Researcher: The target is a KOW domain-containing protein from Synergistota.

Target sequence: MGVTSPIQDERYRAGEIVIVRRGKYAGKPFAVVGRDDGRILIANGAEYKAAKPKRKNVIHLQQTHYYLEDVAGRVAGGKPLDNGWLMQKISHVLENSGTSCRQEDETA

Starting minibinder sequence: MNVSKRNRFHFFATLTEFKQASKKERKRIKKELYKIIKEIIKEASPSDRKEIRKYLRKAIKYDKPYSLSKSKKDLEKIFKEFFNKLNSKQ

Computed backbone of the complex, before any changes:
Amino acid sequence: MGVTSPIQDERYRAGEIVIVRRGKYAGKPFAVVGRDDGRILIANGAEYKAAKPKRKNVIHLQQTHYYLEDVAGRVAGGKPLDNGWLMQKISHVLENSGTSCRQEDETA
Amino acid sequence: MNVSKRNRFHFFATLTEFKQASKKERKRIKKELYKIIKEIIKEASPSDRKEIRKYLRKAIKYDKPYSLSKSKKDLEKIFKEFFNKLNSKQ
């Protein structure tokens, strides 16, 4: 099951890191974990727990260039997302600034 | 220096958006960049604020949309070196 089975739009796919633009959590990063009725589902394991992701209109989301293959893989495989695990993945992105995904360009 | 990784990440992500944006969107995104600068400055020690403001504004002016990946790597290196230097002033 590939990470690249997006629903028709290669943006806002599961595994992408997005930042909420407005509201209580403006400026906070979240992972996209799915779609529901044209809305984007996001979670971070803390404010928005994986079992109850928040539905957001794309206008309220800022895309980033960071992508978590592990999250995408679990979503594509229908596997549950653990809150602590999701928090760690997002925190690791923040720790490493621009190196979170270890892109295929990062080859030996 | 205690500038949070969250606010630095937010700045880099927003800068990336700014560099990819159309002329109509750049004004709005620039306003967001300055808001993030204000948050970063609030976190910084008073003695570091001028240096940090200078570097963040320079990052905004460094506009090379044709090579986003390269520009991002350059900015990350500059920021990493800058914040490391501030930490080692002790």

Modeller: All the structures and outcomes here are computed predictions rather than measurements, and real binding may differ.

Researcher: What does Glu32Asp, in the binder's second helix, do to the starting design?

Modeller: It is predicted to be harmless, with no gain, so the start remains the best design so far. Glu32 has no steady target contact, and the shorter aspartate only grazes the target's Arg21. Elsewhere, binder Gln20 gains contact with target His65, while binder His10 loses contact with target Gly27.

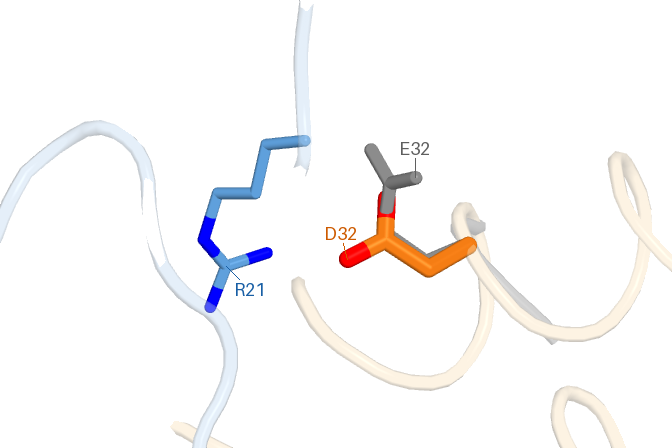
Glu32Asp near target Arg21, with the old binder laid onto the new pose, the old side chain gray, the new one orange and the target's residues blue. Dashes in these pictures mark polar contacts in a single prediction; the text counts only contacts that most of the models share.

Researcher: And Phe12Trp, in the first helix?

Modeller: Predicted binding is about the same, and the swap is not kept. Phe12 has no steady partner, and the larger tryptophan just brushes the target's Tyr66. Meanwhile, binder Glu76 loses its hydrogen bonds to that tyrosine and to the backbone of target Gly98.

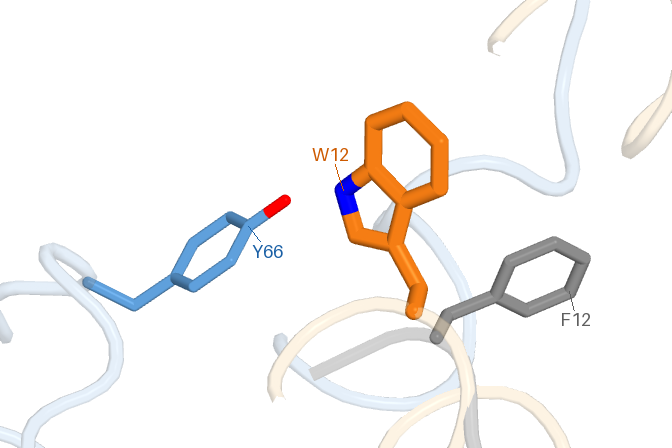
Phe12Trp beside target Tyr66.

Researcher: What about Arg6Gln, earlier in that helix?

Modeller: It is predicted to improve binding, and this becomes the best design so far. Arg6 hydrogen-bonds to the backbone of target Ala26, but lies against target Lys28, putting two positive charges together. Glutamine hydrogen-bonds to that lysine and rests against the target's Gly27, Lys28 and Pro29. Replacing a repulsion with a neutral hydrogen-bonding partner probably explains the gain.

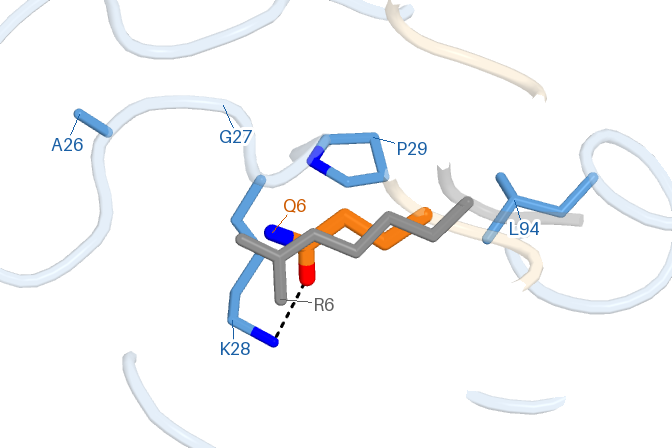
Arg6Gln with target Ala26, Gly27, Lys28 and Pro29.

Researcher: With Gln6 in place, how does Glu17His in the first helix fare?

Modeller: Predicted binding is much weaker, so Glu17 stays. In the best design so far, the glutamate only skims the target's Arg21 and Gln62. With histidine the binder cannot be placed reliably. The ring may fit poorly, but such faint contacts do not explain so large a loss.

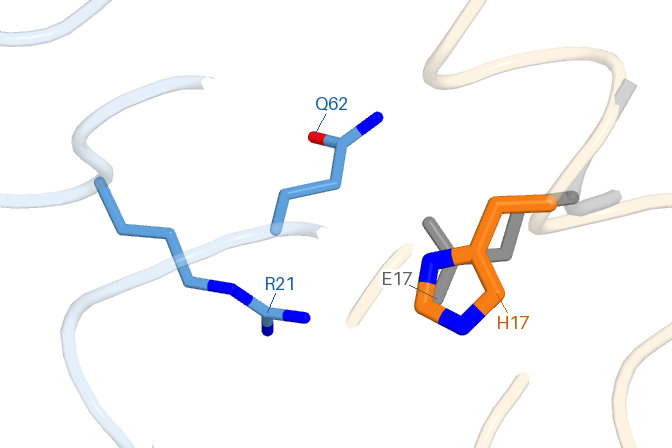
Glu17His with target Arg21 and Gln62.

Researcher: What happens with Phe9Trp, also in the first helix?

Modeller: It is predicted to be very harmful. Phe9 sits in a largely hydrophobic patch formed by the target's Ile17, Ile19, Pro29, Thr64, Tyr66, Val93 and Leu94. Tryptophan leaves the binding arrangement uncertain, perhaps because its double ring is too bulky for that space.

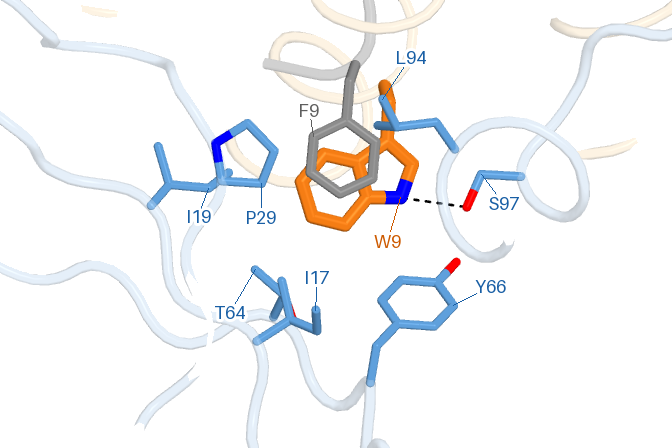
Phe9Trp among target Ile17, Ile19, Pro29, Thr64, Tyr66 and Leu94.

Researcher: Suppose Phe9Met, His10Ile and Ala13Thr are made together in that helix.

Modeller: Together they are predicted to impair binding severely. Besides changing Phe9, they remove His10, which lies against target Ile19 and Gly27 and hydrogen-bonds to target Gln62. They also enlarge Ala13, which lightly meets target Ile19, Gln62 and Thor64. No dependable pose emerges, and the loss cannot be assigned to any one swap.

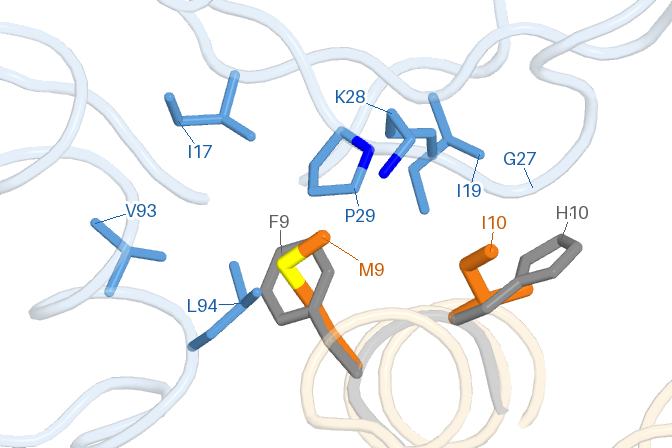
Phe9Met and His10Ile, laid onto the earlier design's pose, with target Ile17, Ile19, Gly27 and Pro29.

Researcher: And Phe9Ile alone?

Modeller: Predicted binding is far weaker, and the binder's position becomes uncertain. Isoleucine is hydrophobic, but it is shorter and branches near the backbone, so it probably cannot cover the patch as the flat phenyl ring does.

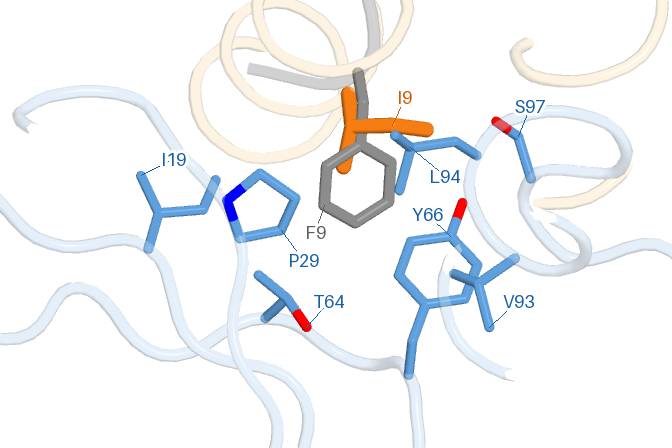
Phe9Ile, laid onto the earlier design's pose, with target Ile19, Pro29, Thr64, Tyr66 and Leu94.

Researcher: What does Glu76Phe do in the fourth helix?

Modeller: It is predicted to be harmless but brings no benefit, and is set aside. Glu76 hydrogen-bonds to target Tyr66 and lies against target Ser97 and Gly98, whereas phenylalanine scarcely reaches the tyrosine. This suggests that the glutamate's contacts contribute little.

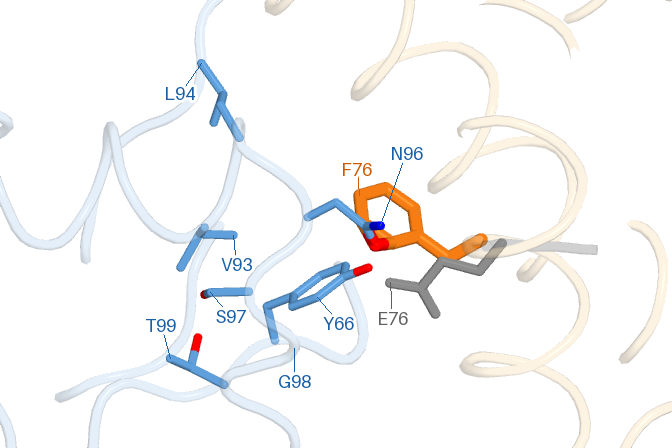
Glu76Phe near target Tyr66, Ser97 and Gly98.

Researcher: How about Glu17Asn?

Modeller: That swap is predicted to be helpful, and it joins Gln6 in the best design so far. Where glutamate only skims target Arg21 and Gln62, asparagine hydrogen-bonds to target His65 and the backbone of target Gln63. Its short amide can both donate and accept hydrogen bonds, and seems to suit this site better than either glutamate or a histidine ring.

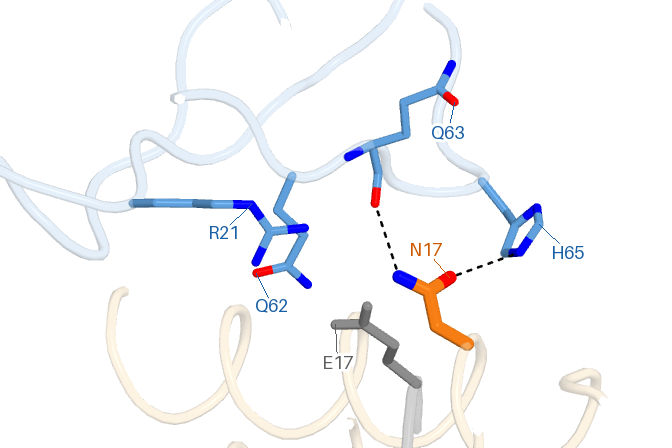
Glu17Asn with target Arg21, Gln62, Gln63 and His65.

Researcher: On that design, what is the effect of Phe9Leu?

Modeller: It is predicted to impair binding greatly. Phe9 here touches target Ser97 as well as the hydrophobic patch, while the leucine design has no trustworthy placement. As with isoleucine, a nonpolar side chain apparently is not enough without the ring's shape.

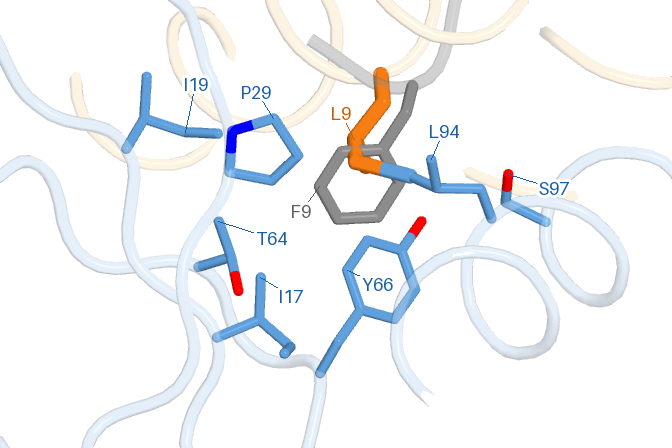
Phe9Leu among target Ile17, Ile19, Pro29, Tyr66, Leu94 and Ser97.

Researcher: And Thr16Ile, in the first helix?

Modeller: Predicted binding is weaker, so Thr16 stays. Both side chains rest against the target's His65, and the contacts do not explain the difference. The smaller, polar threonine may be better suited to lying beside a histidine.

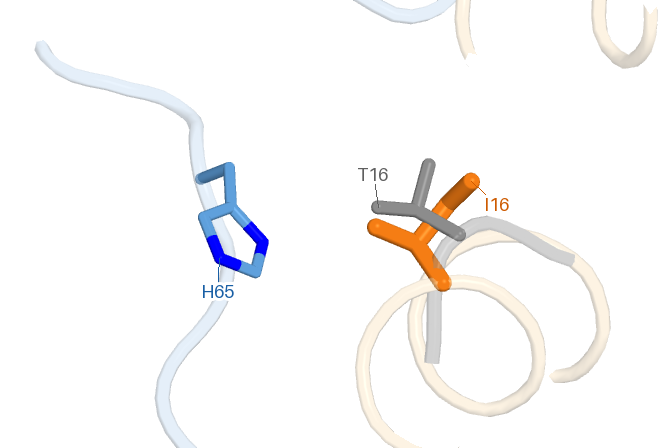
Thr16Ile beside target His65.

Researcher: What comes of combining Phe12Trp, Glu32Asp and Glu76Tyr?

Modeller: Predicted binding is much stronger, and all three enter the best design so far. Phe12 only brushes target Ser97, but Trp12 lies against the target's Tyr66, Ser97 and Gly98 and hydrogen-bonds to the tyrosine. Tryptophan offers a broader surface and a ring NH that phenylalanine lacks. Binder position 32 forms a salt bridge with target Arg21 both before and after, and position 76 has no steady contact in either design.

The pose also shifts. Binder Arg8 gains hydrogen bonds to the backbone of target Leu94 and to both the backbone and side chain of target Ser97, while binder Gln6 loses touch with target Pro29. Phe12Trp and Glu32Asp each make little difference to the starting design, so the gain may depend on the combination or on the swaps already kept.

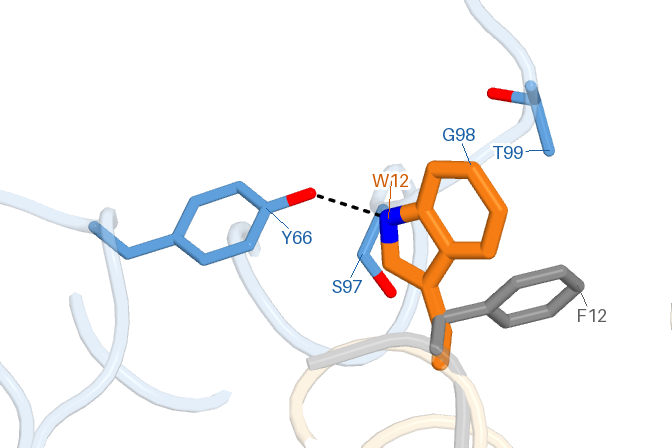
Phe12Trp with target Tyr66, Ser97, Gly98 and Thr99.

Researcher: What if Asp32Glu then restores the glutamate?

Modeller: The reversal is predicted to be harmful, so Asp32 stays. Either acid forms the salt bridge with target Arg21, but with glutamate, binder Arg8 loses its hydrogen bond to the side chain of target Ser97. This isolates a contribution from Asp32 in this design, possibly because the shorter link favors the shifted pose.

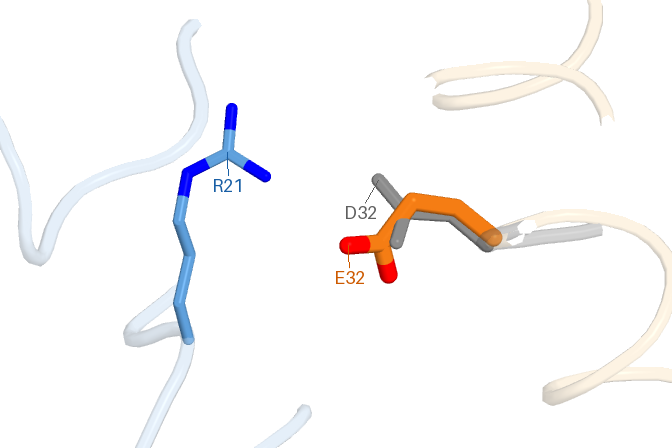
Asp32Glu beside target Arg21.

Researcher: How does Phe9Trp fare now that Trp12 is present?

Modeller: Predicted binding is far weaker. Phe9 still covers the same target patch, and tryptophan leaves the binder without a reliable pose. The shift does not appear to make the larger ring any more welcome.

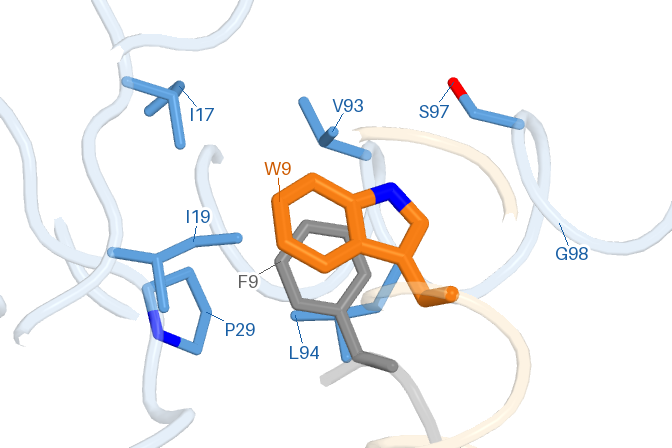
Phe9Trp with target Ile17, Ile19, Pro29, Val93, Leu94 and Ser97.

Researcher: And Phe9Trp together with Ala13Val and, in the fourth helix, Asn87Leu?

Modeller: The set is predicted to be very harmful. Trp9 does settle on the patch, but lacks the phenylalanine's contacts with target Val93 and Ser97. Val13 keeps the alanine's contact with target Thr64 and adds target Ile19. Leu87 gives up the asparagine's faint contacts with target Ser97, Gly98 and Thr99. Binder Arg8 also loses its hydrogen bonds to target Leu94 and Ser97. Extra bulk on the first helix may disturb its seating, though the swaps' effects cannot be separated here.

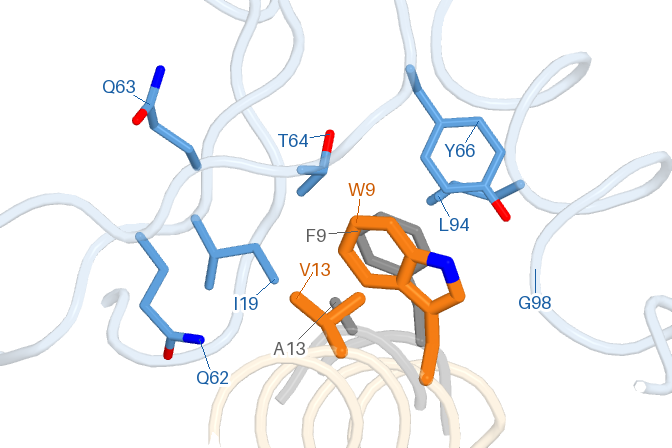
Phe9Trp and Ala13Val with target Ile19, Thr64, Tyr66 and Leu94.

Researcher: What about His10Arg and Gln20Lys in the first helix, with Glu39Lys in the second?

Modeller: They are predicted to impair binding sharply. Arg10 stays against target Ile19 and Gly27 but lacks the histidine's hydrogen bond to target Gln62. Gln20 leans on target His65 and hydrogen-bonds to it, whereas Lys20 hardly reaches it. Position 39 goes from no steady contact to grazing target Ala26, and binder Arg8 loses its bond to the side chain of target Ser97. The lost hydrogen bonds or the added positive charge could be responsible, but no single swap can be blamed.

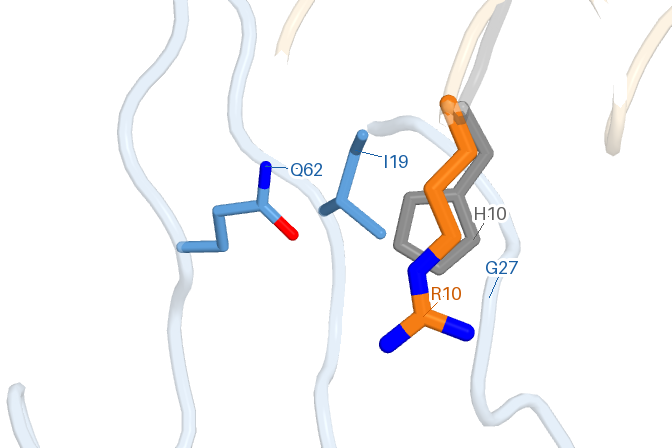
His10Arg with target Ile19, Gly27 and Gln62.

Researcher: What does Phe9Val do?

Modeller: It makes predicted binding much weaker, with no dependable placement of the binder. Valine is smaller even than leucine or isoleucine, and probably cannot span the patch from the target's strand residues Ile17 and Ile19 to its helical Val93 and Leu94.

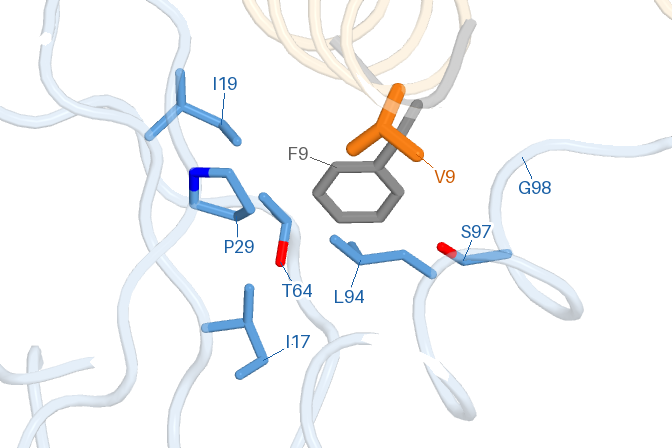
Phe9Val among target Ile17, Ile19, Pro29, Thr64 and Leu94.

Researcher: And His10Trp?

Modeller: It is predicted to be harmless, without a clear gain, so His10 stays. Tryptophan preserves the contacts with target Ile19 and Gly27 and the hydrogen bond to target Gln62, and also reaches target Ala26. This position seems to have room for a larger ring that can still form the hydrogen bond.

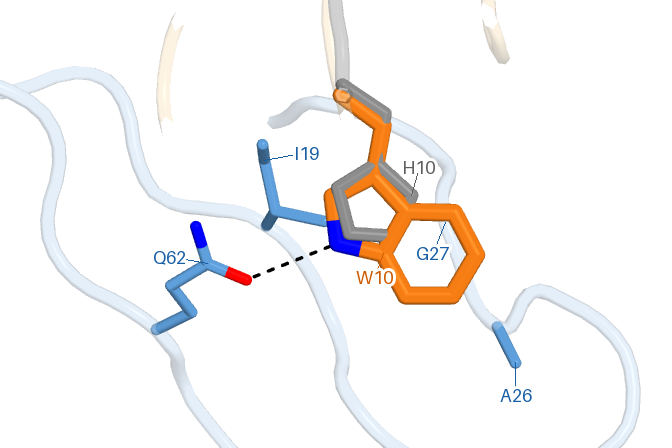
His10Trp with target Ile19, Ala26, Gly27 and Gln62.

Researcher: How does Phe9Ser fare?

Modeller: It is predicted to be very harmful, and the pose is too uncertain to assign new contacts. A small polar serine would presumably leave bare most of the hydrophobic surface that Phe9 covers.

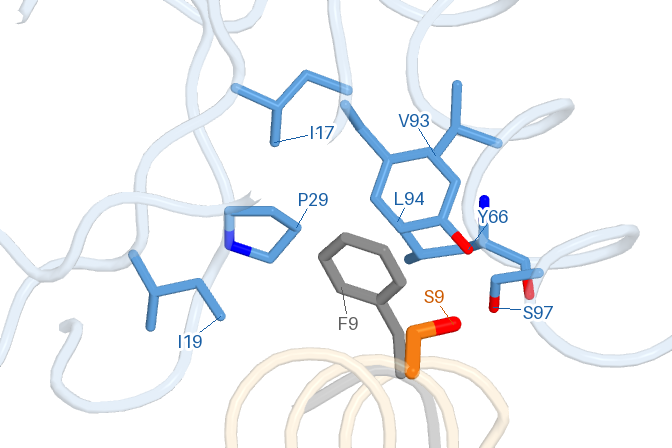
Phe9Ser, laid onto the earlier design's pose, with target Ile17, Ile19, Pro29, Tyr66, Val93 and Leu94.

Researcher: Which design is best overall?

Modeller: The one carrying Arg6Gln, Phe12Trp, Glu17Asn, Glu32Asp and Glu76Tyr. Its predicted binding is much stronger than the starting design's, and its interface is modelled with confidence.

Final sequence: MNVSKQNRFHFWATLTNFKQASKKERKRIKKDLYKIIKEIIKEASPSDRKEIRKYLRKAIKYDKPYSLSKSKKDLYKIFKEFFNKLNSKQ

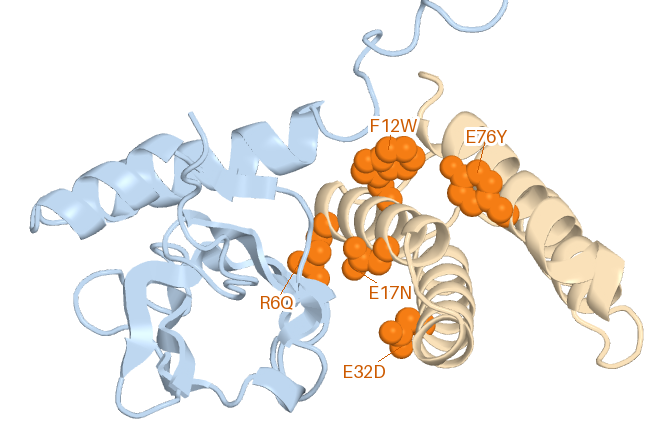
The whole final complex, with the target pale blue, the binder pale orange and the side chains that differ from the start as orange spheres.

Researcher: So what does this target want from a binder?

Modeller: The predictions favor an interface carried mainly by the binder's first helix, with Phe9 on the hydrophobic patch between the target's strands and helix. Around it, they favor side chains that can hydrogen-bond: neutral Gln6 beside target Lys28, histidine or tryptophan at position 10 for target Gln62, and Asn17 for target Gln63 and His65. Binder Thr16 and Gln20 also meet that histidine.

In the best design, binder Trp12 lies against target Tyr66 and the Ser97 loop, and binder Arg8 bonds to target Leu94 and Ser97, though neither is shown to help on its own. From the second helix, aspartate is favored over glutamate opposite target Arg21 in that design. Binder position 76 appears to matter little.

The predictions argue against replacing Phe9, whether with a larger ring, an aliphatic chain or a small polar group. They also disfavor arginine at position 6, isoleucine at 16 and histidine at 17. Enlarging Ala13 and adding positive charge at 10, 20 and 39 deserve caution, although that evidence comes only from combined swaps.